The target was the PH domain of diacylglycerol kinase eta from Drosophila yakuba.

Target sequence: AIIKEGFLLKHTWSFQRWRRRYFPLKRNMLFYAKDEKCDVFDDIDLSDLCYFECGIKNVNHSFQIITPTRSLVLCAESRREMEDWLGSLKTATA

Starting minibinder sequence: MGIKEKTERILELAKELDKITNAGREKSPKKVKRIAELILEIMILVMSIDKELKGPDPEYDAIKAPAEETVDDAEDMFISEDLAKRLRREAENN

Predicted complex (target, then binder):
């Protein structure tokens, strides 16, 4: 079952851009895709050790998801959305 | 890194690609992913050199934007953690 879903900006390192990606969150698993109609680019296993850090000082509403295999830098539309995402991520991994 | 170092890196990656494509006719998912990653890194380097040599050019930049988006999509599908860490370090140092 989907715990939370929506669009976030995801930092890409090839050209240091923020790309809009769709993130459906399920228990212990975060997916992302170009939009809600596209096949997922990848899935991120949250069942192992993972951290959710507040984001970069100069980038409002940003946060990180850090797992043993991946790290993602994400940006929400507002502080409230960021806090909702962080709460949902904690719920998904509890 | 400068243009000379980027060119030397491209040559190194092309040699690895040549080795992989000559090593056999089998196309495993792991081999396909590695080939895609090598091509991705080469494309990032080429586009970085082009940007450095060209400088700002709105008409040319607009032509390249779809290609940069495609590379960012490929990053999300194929990049290894090793390449991601290197690209992150380069971005943070600039």
């Amino acid at each position: 079952a989907i715990i939370k879903e929506g669009f976030l900006l995801k930092h890409t390192w090839s050209f240091q851009r923020w790309r809009r990606r769709y993130f459906p969150l399920k228990r212990n698993m975060l997916f992302y895709a170009k939009d809600e109609k596209c096949d997922v680019f990848d899935d991120i296993d949250l069942s192992d050790l993972c951290y959710f850090e507040c984001g970069i000082k100069n980038v409002n509403h940003s946060f990180q998801i850090i797992t043993p295999t991946r790290s993602l830098v994400l940006c929400a539309e507002s502080r409230r959305e960021m806090e909702d995402w962080l709460g949902s991520l904690k719920t998904a991994t509890a | 890194m400068g243009i000379k170092e980027k060119t030397e890196r491209i040559l190194e990656l092309a040699k690895e690609l040549d080795k992989i494509t000559n090593a056999g006719r089998e196309k495993s998912p792991k081999k396909v992913k590695r080939i895609a990653e090598l091509i991705l890194e080469i494309m990032i380097l080429v586009m970085s050199i082009d940007k450095e040599l060209k400088g700002p050019d709105p008409e040319y930049d607009a032509i390249k934007a779809p290609a940069e988006e495609t590379v960012d999509d490929a990053e999300d599908m194929f990049i290894s953690e090793d390449l991601a860490k290197r690209l992150r370090r380069e971005a943070e140092n600039n």

All structures and binding outcomes described here were predicted by computation, and none was measured in an assay.

The first design carried D57N/E75F. The binder's Asp57, in a loop, had no stable contact, while Glu75 on helix 3 lay against the target's Thr12 and Trp13 and hydrogen-bonded to Ser14 and the backbone of Trp13 and Ser14. The design ranked far better than the start and became the reference, the base for further swaps. Phe75 rested on the target's Trp13 and Ser14 without those bonds. Elsewhere in the binder, Met43 replaced Ile44 and Met47 against the target's Ser14 and Phe15, and Arg25 reached the backbone of the target's Val40. Aromatic packing or this rearrangement may have helped, but neither swap was tested alone here.

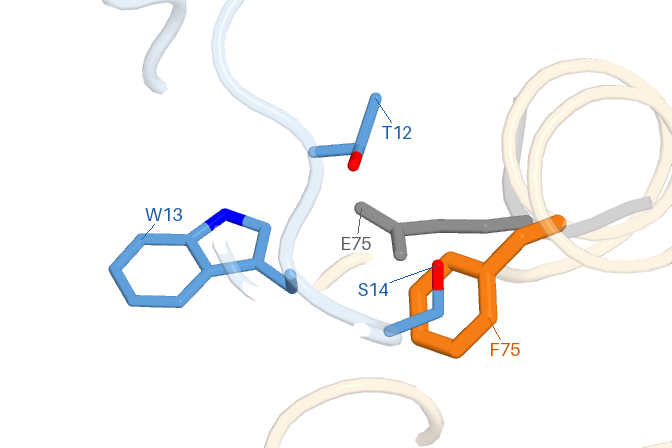
E75F beside the target's Thr12, Trp13 and Ser14, with the old side chain in gray, the new one in orange and target residues in blue. Only one of the repeated predictions is pictured each time, with dashes for its possible hydrogen bonds; a bond that most other predictions lack is treated as absent in the text.

D73N/E81W changed Asp73 on helix 3, which formed salt bridges with the target's Arg21 and Lys34 and touched Phe41, and Glu81 on helix 4, which hydrogen-bonded to the backbone of the target's Ser71. The result was expected to be a weaker binder and was set aside. Trp81 spread over the target's Trp13, Thr69, Arg70 and Ser71, while Asn73 kept Phe41 and hydrogen-bonded to Arg21. The lost salt bridges may have outweighed the added packing.

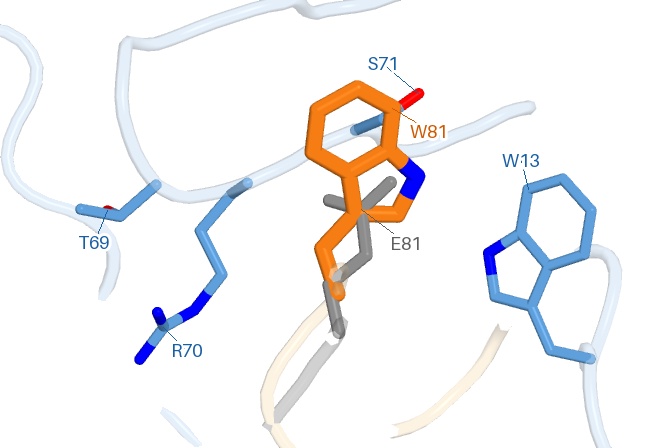
E81W with the target's Trp13, Thr69, Arg70 and Ser71.

E69N replaced a helix 3 glutamate that paired with the target's Lys34. It ranked about the same, so the reference stood. Asn69 hydrogen-bonded to the target's Arg17 and Arg19, and the binder's Asp72 gained a salt bridge to Arg17, which plausibly made up for the lost pair.

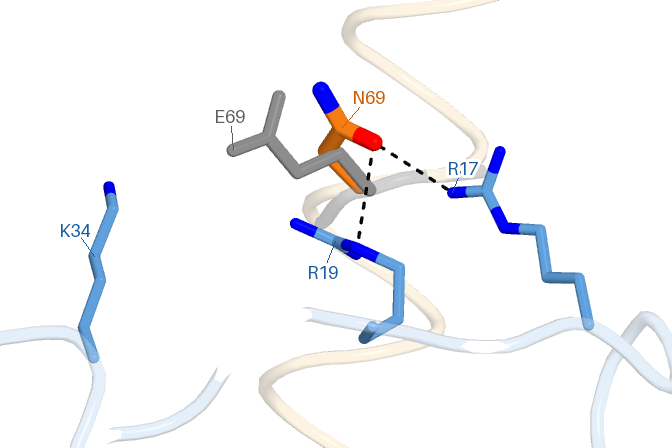
E69N with the target's Arg17, Arg19 and Lys34.

D76E lengthened Asp76 on helix 3, which formed salt bridges with the target's Lys10 and Arg21, sat against Tyr32 and Phe41, and hydrogen-bonded to Tyr32 through its own backbone. This design ranked worse and was dropped. Glu76 kept the salt bridges and packing but lost the backbone bond. Since the charge was unchanged, the longer side chain probably fitted less well.

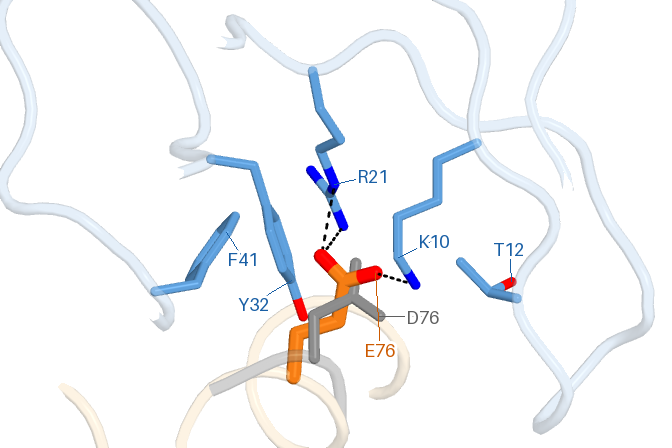
D76E among the target's Lys10, Thr12, Arg21, Tyr32 and Phe41.

R25Y/D73G altered the binder's loop residue Arg25, which touched the target's Val40 and bonded to its backbone, along with Asp73, the partner of the target's Arg21 and Lys34. A far weaker binder was predicted, and neither swap was kept. The design could not be placed reliably on the target. Glycine removes the charge and tends to destabilize a helix, which could account for this, though the tyrosine may have contributed.

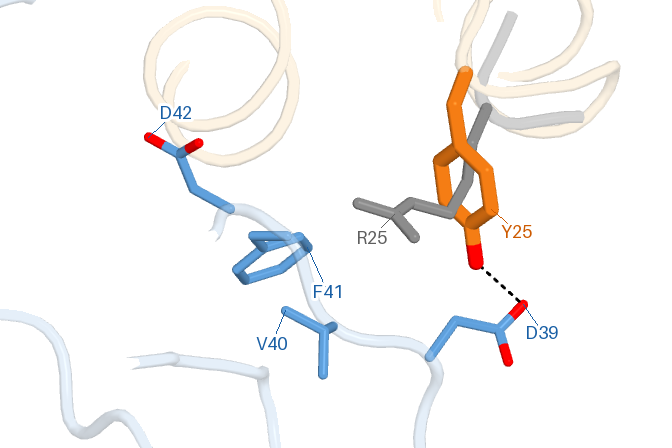
R25Y near the target's Asp39, Val40, Phe41 and Asp42.

E68Q neutralized Glu68 on helix 3, which leaned on the target's Phe15 and formed a salt bridge with Arg17. The ranking was essentially unchanged, and the reference kept its glutamate. Gln68 stayed on Phe15 and both touched and hydrogen-bonded to Arg17, suggesting that an amide could stand in for the acid here.

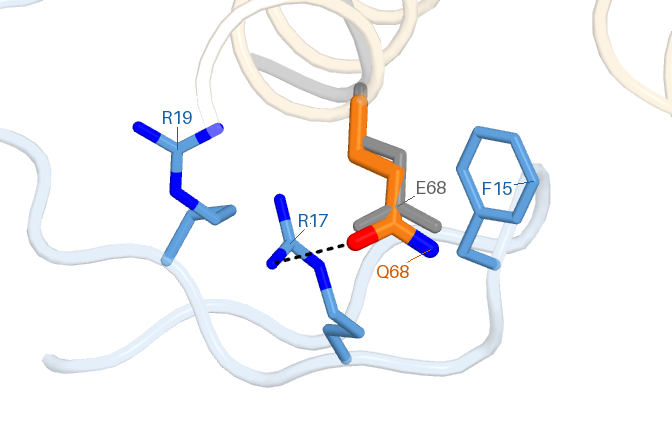
E68Q with the target's Phe15, Arg17 and Arg19.

In V71E/E92K, the outgoing Val71 on helix 3 had sat against the target's Phe15, and Glu92 on helix 4 had only grazed the target's Gln16. The pair ranked far worse and was discarded. No dependable binding mode emerged, so the new contacts were unknown. Putting a carboxylate where valine had met an aromatic ring seemed the likelier cause, although it was not isolated.

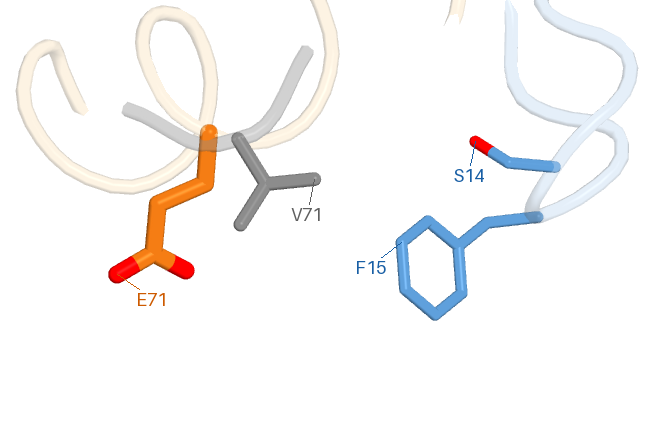
V71E beside the target's Ser14 and Phe15.

D76L put a hydrophobic side chain in place of the aspartate that joined the target's Lys10 and Arg21 next to Tyr32 and Phe41. It was expected to be a far weaker binder, and Asp76 stayed. The modelled placement was too uncertain to give contacts. Leucine branches much as aspartate does but cannot pair with basic residues, so charge probably mattered here as well as length.

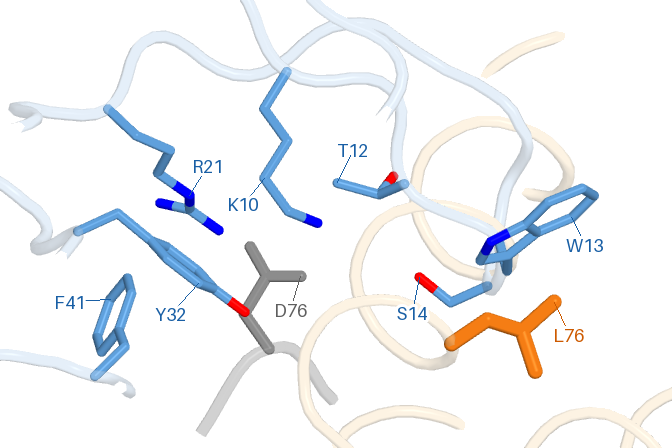
D76L, laid onto the reference's pose, with the target's Lys10, Thr12, Trp13, Ser14, Arg21, Tyr32 and Phe41.

F75I/E90K exchanged the binder's Phe75, which rested on the target's Trp13 and Ser14, and Glu90 on helix 4, which had no lasting contact. This design ranked better and became the reference. Ile75 only brushed Ser14, Lys90 found no steady partner, and the binder's Asp72 gained a hydrogen bond to the target's Thr12. These contacts did not clearly explain the gain or show which swap produced it.

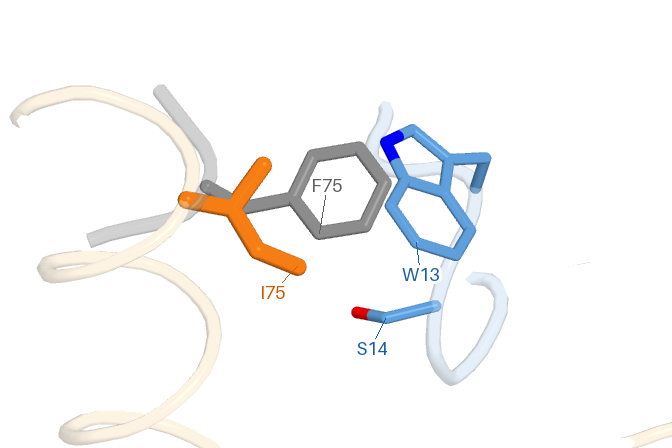
F75I beside the target's Trp13 and Ser14.

E68R/A84L reversed the charge of Glu68, which contacted the target's Phe15 and Arg17, and enlarged Ala84, a helix 4 residue with no consistent contact. The design ranked far worse, leaving the reference as it was. It had no trustworthy pose to inspect. Repulsion between the new arginine and the target's Arg17 would fit the earlier tolerance of neutral glutamine, but crowding by the leucine could not be excluded.

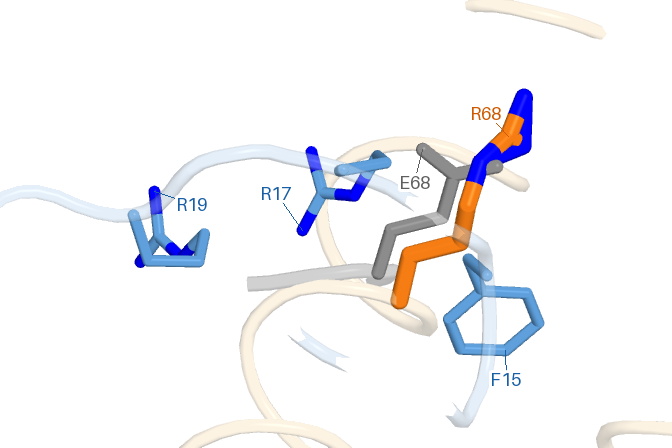
E68R with the target's Phe15, Arg17 and Arg19.

I75E returned the starting glutamate to a position where isoleucine had only skimmed the target's Ser14. A stronger binder was expected, and this became the reference. Glu75 again lay against the target's Thr12 and Trp13 and hydrogen-bonded to Ser14 and the backbone of Trp13 and Ser14. The binder's Lys27 also paired with the target's Asp42, and Asp76 recovered its backbone bond to the target's Tyr32. A carboxylate likely satisfied this target loop as isoleucine could not, though that left the large gain from D57N/E75F unexplained.

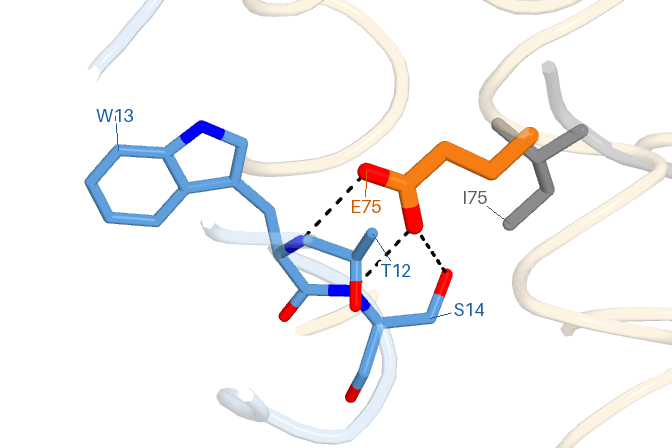
I75E beside the target's Thr12, Trp13 and Ser14.

V46E/E68Q combined a swap at Val46 on helix 2, which touched the target's Phe15, with the earlier swap at Glu68, still against the target's Phe15 and Arg17. Together they ranked better, and both entered the reference. Glu46 and Gln68 each contacted Phe15, and Gln68 hydrogen-bonded to Arg17. The binder's Ile42 also joined in at Phe15, and its Glu69 settled against the target's Arg19. Fuller packing around the ring may have helped. As E68Q alone had made little difference in an earlier reference, the gain probably came from V46E or the combination.

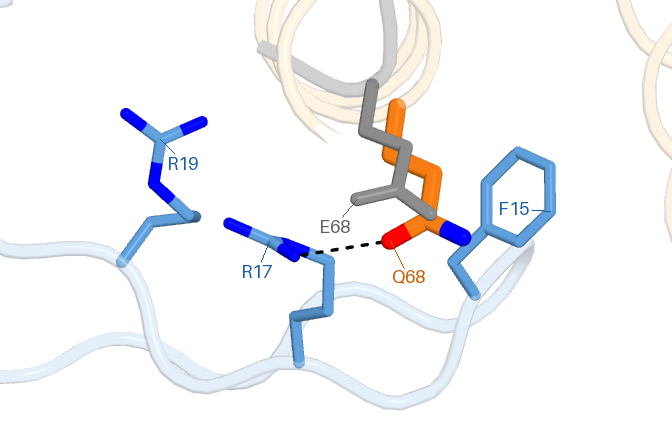
E68Q, made together with V46E, near the target's Phe15, Arg17 and Arg19.

K27T replaced the binder's loop lysine that formed a salt bridge with the target's Asp42. The design was expected to be a weaker binder and was not adopted. Thr27, short and uncharged, made no persistent contact, which suggested that the charge pair had been useful.

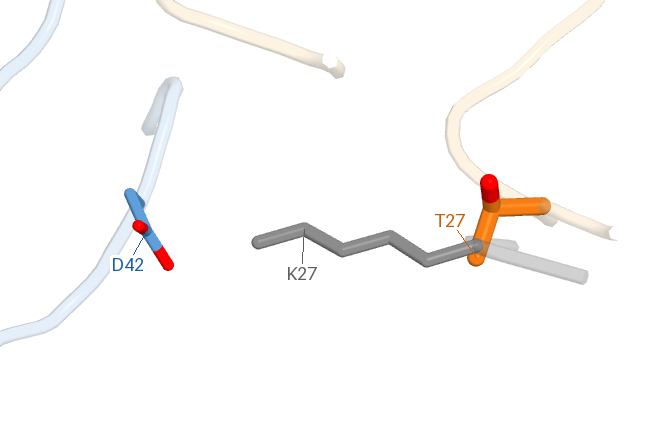
K27T near the target's Asp42.

N57D restored the starting residue at a binder loop position that made no regular contact. It ranked about level with the reference, which retained Asn57. Asp57 likewise had no partner, and the binder's Glu69 lost its packing against the target's Arg19. The choice of amide or acid seemed unimportant here, at least in this background.

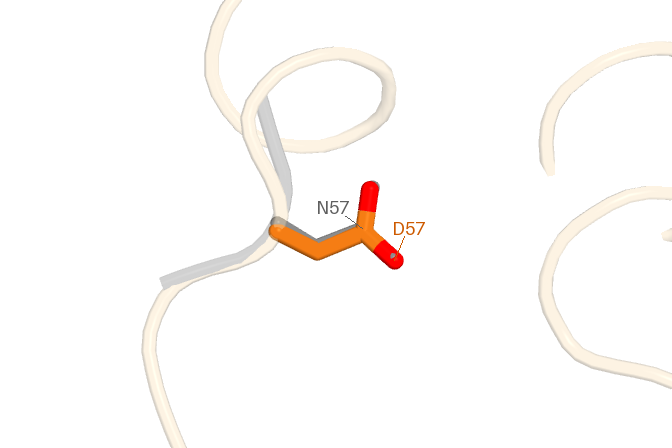
N57D, with no target residue close enough to be drawn.

D73V placed a small hydrophobic residue where Asp73 had paired with the target's Arg21 and Lys34 and touched Phe41. The swap ranked worse and was left out. Val73 kept only the Phe41 contact, and the binder's Asp76 lost its packing against the target's Lys10. The missing salt bridges were the likely cause, in line with the designs carrying asparagine or glycine here.

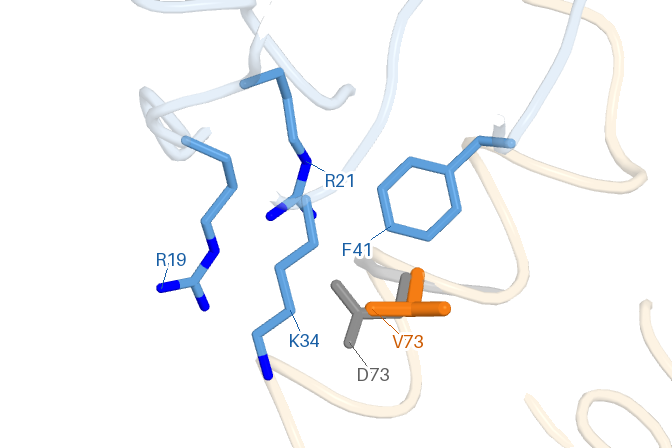
D73V with the target's Arg19, Arg21, Lys34 and Phe41.

D76E was then tried on the current reference, where Asp76 still engaged the target's Lys10, Arg21, Tyr32 and Phe41. Once more a weaker binder was predicted, and the aspartate remained. This time Glu76 kept the backbone bond to Tyr32 along with the salt bridges, but it left Phe41 and touched the target's Thr12. The two D76E designs lost different contacts, pointing to a poor fit of the longer side chain more than to any single bond.

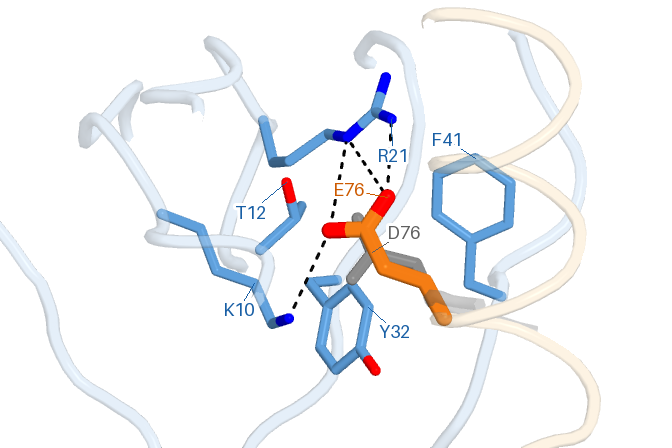
D76E in the later reference, among the target's Lys10, Thr12, Arg21, Tyr32 and Phe41.

The best design overall was the reference established by V46E/E68Q. It differed from the start by V46E/D57N/E68Q/E90K, ranked far better than the start, and had a confidently predicted interface.

Final sequence: MGIKEKTERILELAKELDKITNAGREKSPKKVKRIAELILEIMILEMSIDKELKGPNPEYDAIKAPAQETVDDAEDMFISEDLAKRLRRKAENN

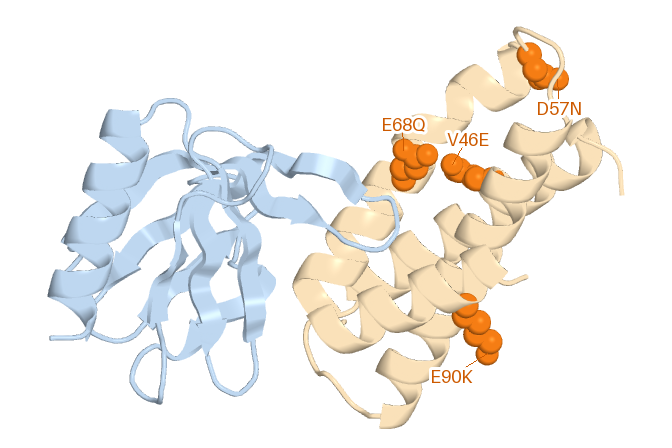
The whole final complex, with the target in pale blue, the binder in pale orange and the side chains that differ from the start as orange spheres.

The predictions favored a binder whose helix 3 presented acidic side chains to the target's basic strands: Asp76 to Lys10 and Arg21, Asp73 to Arg21 and Lys34, and Asp72, which was never varied, to Arg17 and Arg19. At binder position 75, glutamate bonding to the target's Trp13 and Ser14 was preferred to isoleucine, although phenylalanine also appeared in an improved design. The target's Phe15 was surrounded by the binder's hydrophobic Ile42, Met43 and Val71, together with Glu46 and Gln68, and a lysine at binder position 27 suited the target's Asp42. Neutral amides were tolerated at binder positions 68 and 69. The predictions disfavored removing the acid at 73 or 76, lengthening Asp76 and losing Lys27. An acid at 71 and a positive charge at 68 also looked worth avoiding, though each was seen only alongside another swap.